The target was an NAD(P)H-dependent oxidoreductase.

Target sequence: MNKPKKNKKPKSAKAKKTFAPGKQANSKKSKKLVVFYSRTGITRKVANAIAQELQAELEELVDKKSRKGIMGWLSGGRDAMKKILTELEPLEKDLSEYEIIVIGTPIWAGNMAPAARTFLSQNRGKLKKVAFFHTRGGSGLEKVEKELWQALSATAASATVAAKSLALLRREVVKDLHADKVKEFAKQLIG

Starting minibinder: MSRRKLTKEERKEDAAFNLGFIIESLEAYAKGELDDEESAEIIERNHEEIVKLAKKLLKILLED

Here is the predicted structure of the unmutated complex.
């Protein structure tokens, strides 16, 4: 009978130190959700930072079409440029439970990724207050902002924009230089 | 449509679009104007494969 360390993980007795009384669980009134697509993790890293600052929940969009490799690069760029929608795995969160939805996308070919565009298209009328963030490689910020605004107007005419978009360069995120911009963005949404 | 056989004209249209995307991306990369999140890295790491793909696309465009 040897067990180096057991582990019974905590469940065994559970019930036990069970959880602290959760009276505060119902005190939060404004719920926020960060919905994002990320192929290689850069947009996800920003989404996680925003969700931490906002105490928001996260929903990662899953594109059923592979966007990996050279062929994924071509198809992703083509679909983004032509504004072609994709097929998403079903969402896990119910959007009606959230007052603010923050939507994040990498920029492909000067446009949002197809998964993000598909999310906006499929959820017309369900978006009340929104804000955007995006990650990009270099120039073209003005074109990207125009594209995001046009996509929102086409799919959710009654939604309001809750904050100026957060625009980050891939190299800022990789070097962990994005925290202050994330905090400034989050302050616009907490009020 | 992506699962059906493409017609000759559809294959040429796809080839023209894909070759144009490669050329515009390379041009923007060379000028420091590429705005895609990952395209510069893909170009830098895969240039031989991109050249081979461009040659295949050109052959499709030249078919009778």
């Amino acid at each position: 009978m040897n067990k180096p360390k057991k582990n019974k993980k905590p469940k065994s007795a559970k019930a036990k130190k069970t959880f602290a009384p959760g009276k505060q669980a119902n005190s939060k009134k404004s719920k926020k959700l960060v919905v994002f697509y990320s192929r290689t993790g850069i947009t996800r890293k920003v989404a996680n930072a925003i969700a931490q600052e906002l105490q928001a929940e996260l929903e990662e969009l899953v594109d059923k079409k592979s966007r990996k490799g050279i062929m994924g690069w071509l198809s992703g760029g083509r679909d983004a440029m032509k504004k072609i929608l994709t097929e998403l795995e079903p969402l896990e969160k119910d959007l009606s439970e959230y007052e603010i939805i923050v939507i994040g996308t990498p920029i492909w070919a000067g446009n949002m990724a197809p998964a993000a565009r598909t999310f906006l298209s499929q959820n017309r009328g369900k978006l009340k207050k929104v804000a955007f963030f995006h990650t990009r490689g270099g120039s073209g910020l003005e074109k990207v902002e125009k594209e995001l605004w046009q996509a929102l107007s086409a799919t959710a005419a009654s939604a309001t924009v809750a904050a100026k978009s957060l625009a980050l360069l891939r190299r800022e995120v990789v070097k962990d230089l994005h925290a202050d911009k994330v905090k400034e963005f989050a302050k616009q949404l907490i009020g | 449509m992506s699962r059906r056989k493409l017609t000759k004209e559809e294959r040429k249209e796809d080839a023209a679009f894909n070759l144009g995307f490669i050329i515009e991306s390379l041009e923007a990369y060379a000028k420091g104007e590429l705005d895609d999140e990952e395209s510069a890295e893909i170009i830098e790491r895969n240039h031989e494969e991109i050249v081979k793909l461009a040659k295949k696309l050109l052959k499709i465009l030249l078919e009778d």

All structures and effects on binding described here were computed, not measured.

## Mutant 1: position 36

Binder aspartate 36 was changed to methionine. This loop residue had rested against target Trp108 and hydrogen-bonded to the backbone of Ala109 and Gly137. Predicted affinity decreased sharply, and the starting design remained the template. No reliable binding pose emerged, suggesting that the loop, as it stood, could not accommodate a longer, nonpolar side chain.

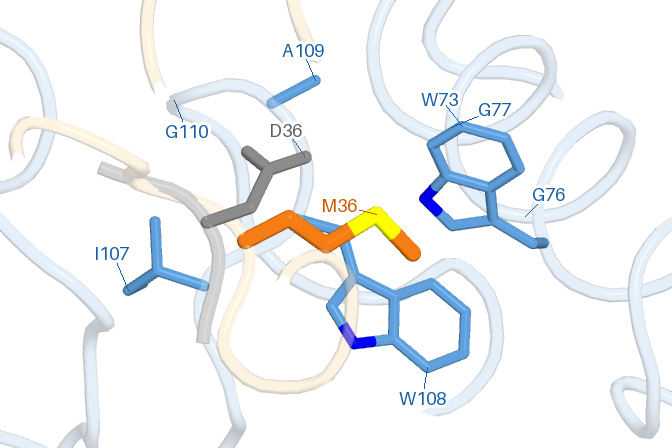
Aspartate 36 (old side chain, gray) to methionine (new, orange), with target Trp73, Trp108 and Ala109 in blue. Each close-up shows one of several predicted models, with close polar atoms joined by dashes; a bond that most other predictions lack is treated as absent in the text.

## Mutant 2: positions 17 and 21

In the binder's first helix, phenylalanine 17 was changed to aspartate and phenylalanine 21 to glutamate. Phe17 had lain against target Arg78, Met81 and Lys82, and Phe21 against Trp73, Leu74, Gly77 and Met81. A large decrease in predicted affinity ruled the pair out. The binder could not be placed with confidence. Despite the basic residues nearby, this patch probably suited nonpolar rings better than carboxylates, which are costly to bury.

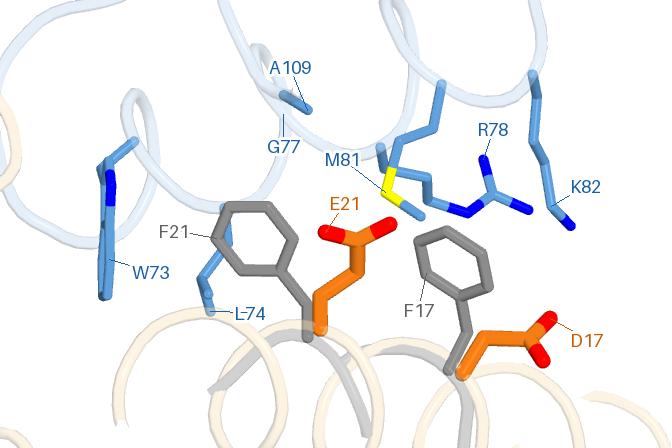
Phenylalanine 17 to aspartate and phenylalanine 21 to glutamate, overlaid on the template's pose near target Trp73, Arg78 and Met81.

## Mutant 3: positions 22, 37 and 38

This mutant changed isoleucine 22 to arginine, glutamate 37 to asparagine and glutamate 38 to arginine. On the target, Ile22 had touched Leu74, Glu37 had hydrogen-bonded to Thr135 and the Ile107 backbone, and Glu38 had engaged Arg39 and Thr40. Predicted affinity fell steeply, so the template was kept. The pose was uncertain. Losing the loop's acids and putting a positive charge beside target Arg39 were plausible causes, though neither was isolated.

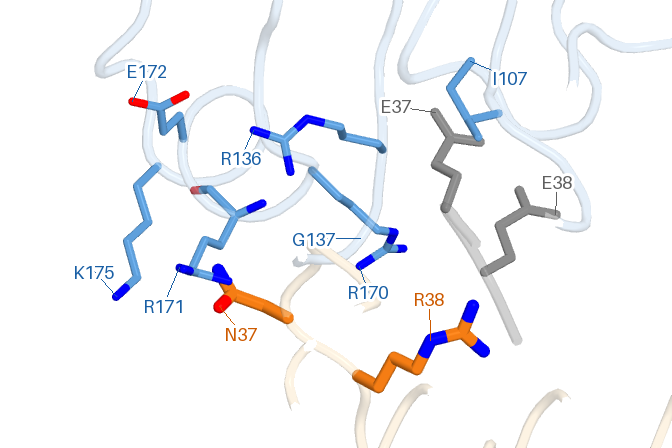
Glutamate 37 to asparagine and glutamate 38 to arginine, overlaid on the template's pose near target Ile107, Arg136 and Arg170.

## Mutant 4: positions 35, 42 and 53

The changes were aspartate 35 to glutamate, isoleucine 42 to leucine and leucine 53 to phenylalanine. Asp35 had shared a backbone hydrogen bond with target Gly137. From the second helix, Ile42 had touched target Trp73, and Leu53 target Met71 and Leu74. Predicted affinity decreased greatly, and the mutant was dropped. Without a dependable pose, the contacts could not explain why.

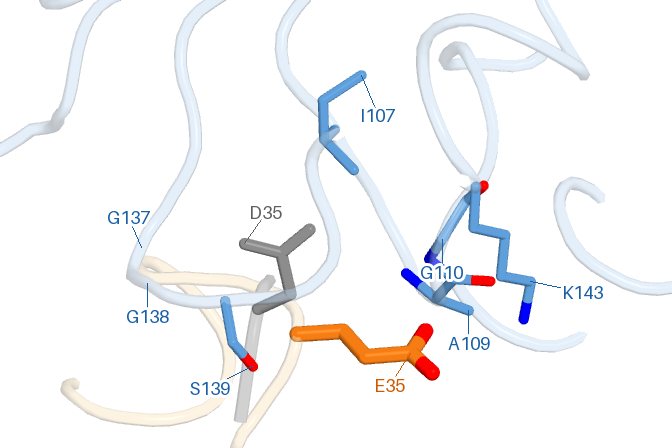
Aspartate 35 to glutamate, overlaid on the template's pose near target Gly137, Gly138 and Ser139.

## Mutant 5: positions 17, 21 and 38

Phenylalanine 17 went to methionine, phenylalanine 21 to leucine and glutamate 38 to arginine. The rings had covered the target helix between Trp73 and Lys82, while Glu38 had formed a salt bridge with target Arg39. The template stayed, as predicted affinity was far lower. No convincing complex formed. The loss could have reflected smaller nonpolar surfaces, charge repulsion or both.

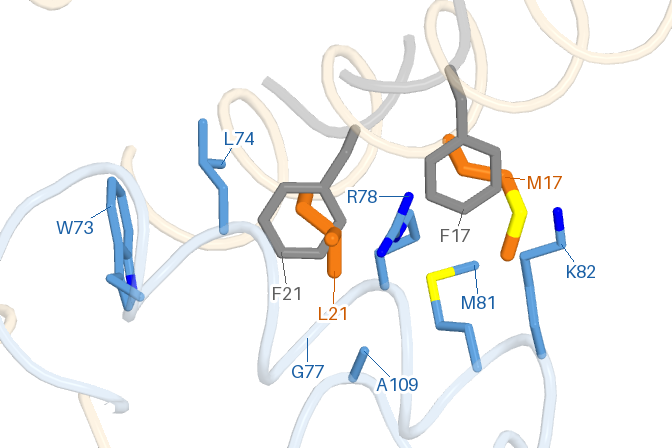
Phenylalanine 17 to methionine and phenylalanine 21 to leucine, with target Trp73, Leu74, Arg78 and Met81.

## Mutant 6: position 37

Glutamate 37 alone was changed to arginine. It had nestled among target Ile42, Pro106, Thr135 and Arg136, hydrogen-bonding to Thr135 and, through its backbone, to Ile107. Predicted affinity dropped heavily, and the change was rejected. The binder had no clear placement. Arginine was probably too bulky for this pocket and poorly matched to its positive surroundings.

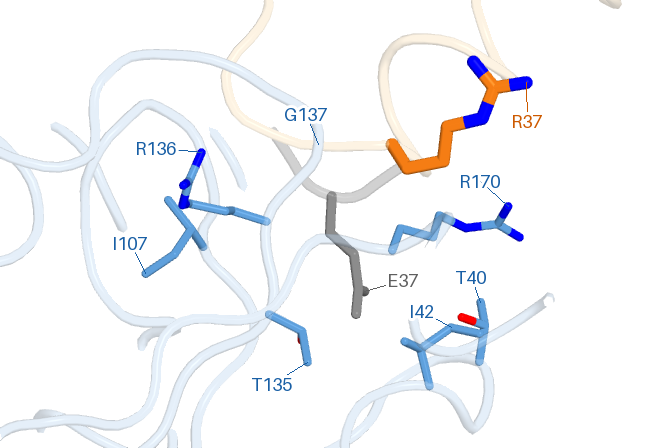
Glutamate 37 to arginine, overlaid on the template's pose near target Thr135, Arg136 and Arg170.

## Mutant 7: positions 17 and 25

Phenylalanine 17 was changed to tyrosine, and serine 25 to tyrosine. Phe17 had contacted target Arg78, Met81 and Lys82, while Ser25 had sat against target Trp73. Predicted affinity decreased, and neither change was kept. The pose was unreliable. Crowding by the much larger residue at position 25 was one possibility, but the added hydroxyl at 17 may also have mattered.

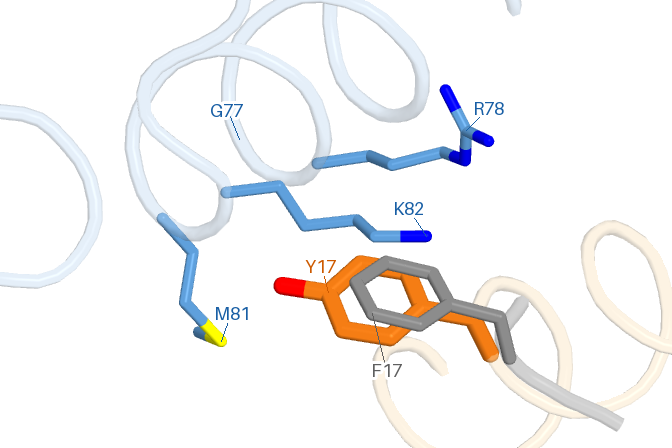
Phenylalanine 17 to tyrosine, with target Arg78, Met81 and Lys82.

## Mutant 8: position 42

Binder isoleucine 42, which had leaned on target Trp73, was changed to valine. Predicted affinity increased, and this mutant became the template. Val42 still touched Trp73, while the hydrogen bond to target Thr40 passed from binder Glu38 to Glu37. The smaller branched side chain may have preserved the nonpolar contact while letting the nearby loop settle differently.

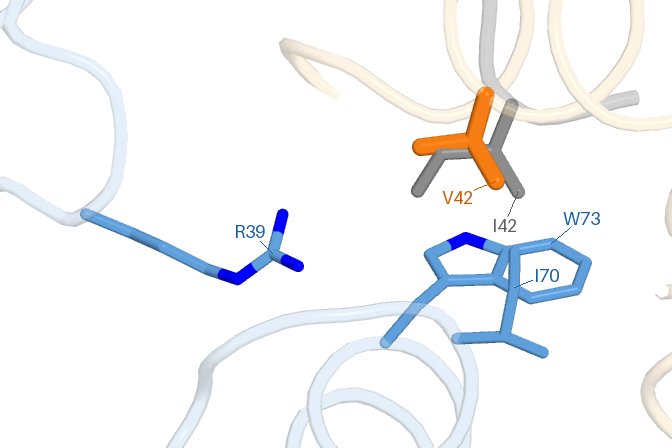
Isoleucine 42 to valine, with target Arg39, Ile70 and Trp73.

## Mutant 9: position 42

Valine 42, in contact with target Trp73, was changed to glutamine. This lowered predicted affinity, so valine stayed. Gln42 also reached Trp73, but target Ile70 exchanged its contact with binder Asn46 for one with Ile50, and binder Leu34 lost a backbone hydrogen bond to target Gly138. A longer, polar side chain probably fitted less well beside the indole ring.

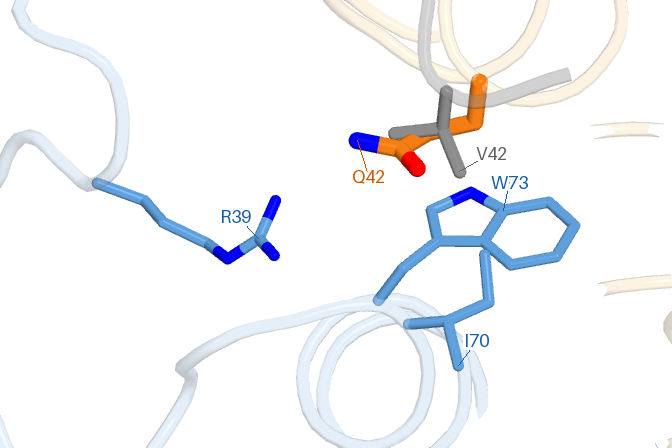
Valine 42 to glutamine, with target Arg39, Ile70 and Trp73.

## Mutant 10: position 36

Aspartate 36 to methionine was tried again, now alongside Val42. Asp36 had retained its contacts with target Trp108, Ala109 and Gly137. The decrease in predicted affinity was again large, and the template was unchanged. No trustworthy pose resulted, so valine at 42 was apparently not enough to let the loop accept methionine.

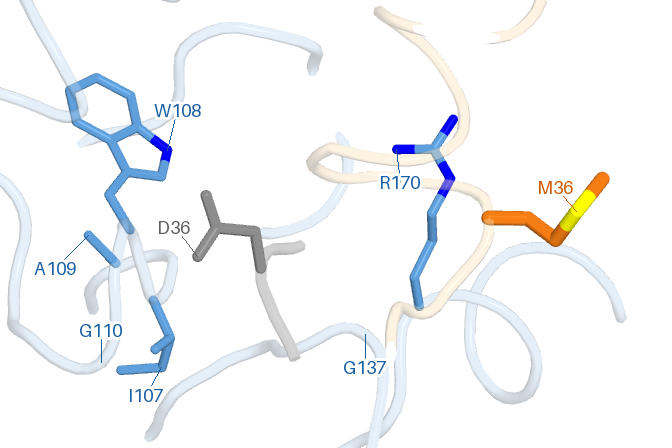
Aspartate 36 to methionine, overlaid on the template's pose near target Trp108, Ala109 and Gly137.

## Mutant 11: positions 21, 36 and 38

This mutant combined phenylalanine 21 to leucine, aspartate 36 to tyrosine and glutamate 38 to alanine. Phe21 had covered the target helix around Leu74, Asp36 had met target Trp108, Ala109 and Gly137, and Glu38 had paired with target Arg39. Predicted affinity fell far below that of the template, which was retained. The binding mode was unresolved. A smaller helix contact, a bulkier loop and a missing salt bridge could each have contributed.

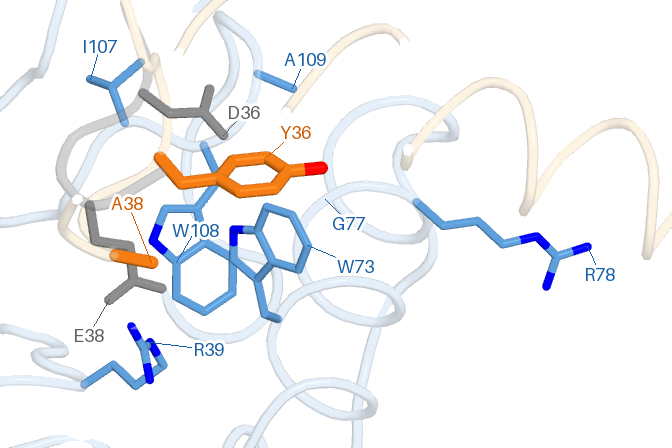
Aspartate 36 to tyrosine and glutamate 38 to alanine, with target Arg39, Trp73 and Trp108.

## Mutant 12: positions 35 and 36

Aspartate 35 was changed to leucine, and aspartate 36 to methionine. Asp35 had run along target Gly137 to Ser139, and Asp36 had contacted target Trp108, Ala109 and Gly137. Predicted affinity was essentially unchanged, and the template stood.

Leu35 now shared a backbone hydrogen bond with target Ala109, and Met36 lay against target Trp73, Gly77 and Trp108. Binder Glu37, however, lost its backbone bond to target Ile107 and its packing against Thr135. Changing the neighbor apparently let the loop shift to accommodate methionine, with gains and losses roughly cancelling.

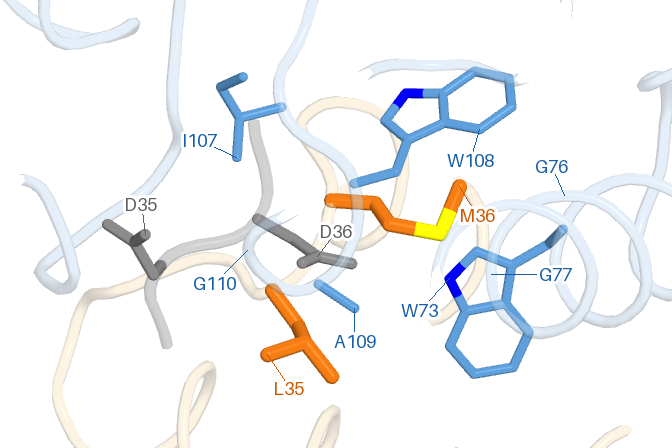
Aspartate 35 to leucine and aspartate 36 to methionine, with target Trp73, Gly77, Trp108 and Ala109.

## Mutant 13: positions 14, 21 and 42

The changes were aspartate 14 to tyrosine, phenylalanine 21 to tyrosine and valine 42 to glutamate. Asp14 had formed a salt bridge with target Arg78, and Phe21 and Val42 had both touched target Trp73. Predicted affinity decreased substantially, and all were discarded.

Tyr21 kept the old ring's partners, and Glu42 paired with target Arg39 while still touching Trp73. Tyr14 only grazed target Met71, and the binder loop lost hydrogen bonds to target Thr40, Thr43 and Gly137. The new salt bridge seemingly could not offset the lost one and the loosened loop.

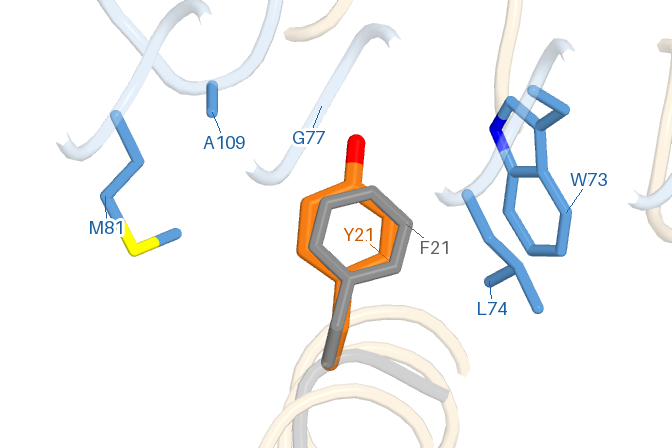
Phenylalanine 21 to tyrosine, with target Trp73, Leu74, Gly77 and Met81.

## Mutant 14: positions 34, 36 and 40

Leucine 34 went to glycine, aspartate 36 to methionine and alanine 40 to isoleucine. The Leu34 backbone had bonded to target Gly138, Asp36 had met target Trp108, Ala109 and Gly137, and Ala40 had made no consistent contact. An increase in predicted affinity made this the new template.

Gly34 hydrogen-bonded to target Gly137 and Ser139, Met36 settled against target Trp73, Gly77 and Trp108, and Ile40 just brushed Gly137. The backbone of binder Asp35 switched from target Gly137 to Ala109, while Glu37 kept its bond to target Ile107. Glycine's backbone freedom may have let methionine reach the tryptophans without dislodging Glu37, although its effect was not separated from that of Ile40.

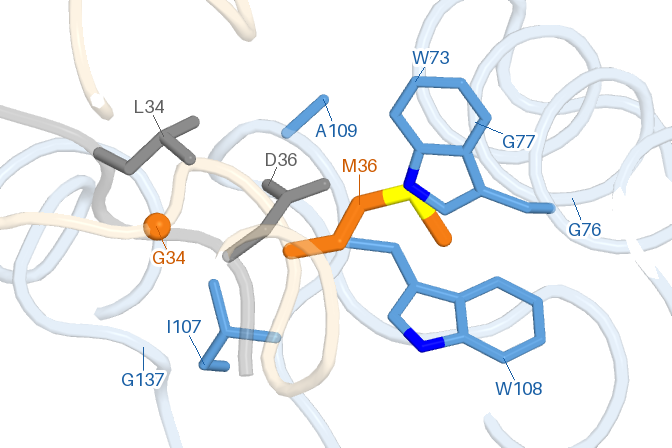
Leucine 34 to glycine and aspartate 36 to methionine, with target Trp73, Trp108, Ala109 and Gly137.

## Mutant 15: positions 5 and 38

Lysine 5 was changed to glycine, and glutamate 38 to aspartate. Lys5 had lacked any lasting target contact, whereas Glu38 had paired with target Arg39, touched Thr40 and hydrogen-bonded to Trp108. Predicted affinity rose, and both changes were adopted. Asp38 kept the salt bridge and the Thr40 contact without the Trp108 bond, and Gly5 stayed off the interface. A shorter acid might form the ion pair with less flexibility to lose, but the contacts did not explain the gain or assign it to either change.

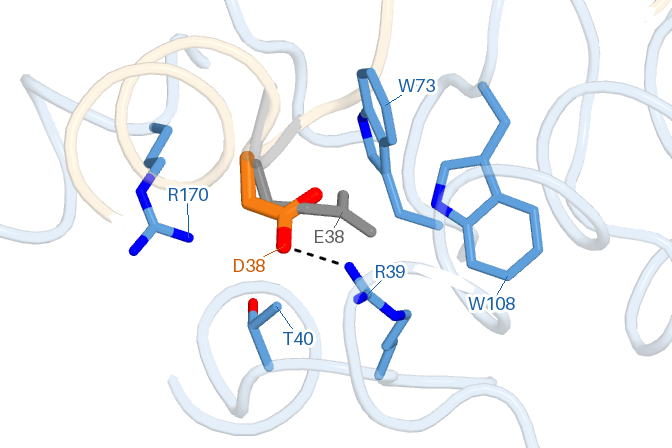
Glutamate 38 to aspartate, with target Arg39, Thr40 and Trp108.

## Final design and target preferences

Mutant 15 was the best design, with predicted affinity far above that of the start. It carried Gly5, Gly34, Met36, Asp38, Ile40 and Val42.

Final sequence: MSRRGLTKEERKEDAAFNLGFIIESLEAYAKGEGDMEDSIEVIERNHEEIVKLAKKLLKILLED

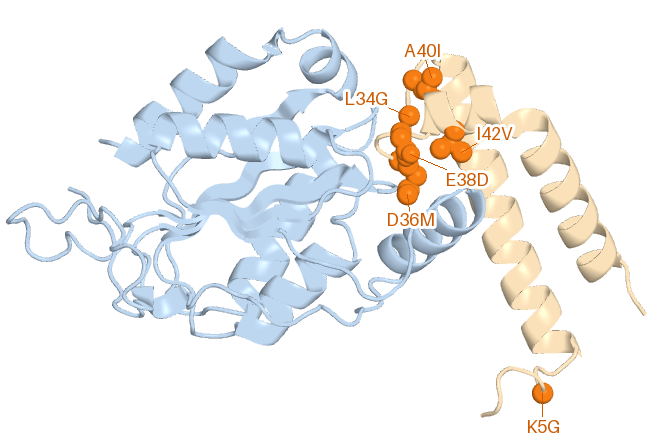
The final complex, with the target pale blue, the binder pale orange and side chains that differ from the start as orange spheres.

The predictions favored a largely nonpolar binder face against the target helix bearing Trp73: aromatic Phe17 and Phe21, small Ser25, and valine rather than isoleucine or glutamine at 42. Binder Asp14 paired with target Arg78 at the edge. The first-helix positions were only changed in combinations, so their individual needs remained less certain.

In the binder loop, the predictions favored glutamate at 37, bonded to target Thr40, Thr43, Thr135 and Arg170, and an acid at 38 facing target Arg39. Methionine at 36 suited target Trp73 and Trp108 only when a loop neighbor also changed, and fared best alongside Gly34 and Ile40, with the loop backbone bonded to target Ile107, Ala109 and Gly137 to Ser139. They argued against arginine at 37, methionine at 36 in an otherwise unaltered loop, and combinations that removed the phenylalanine rings or the negative charge at 38.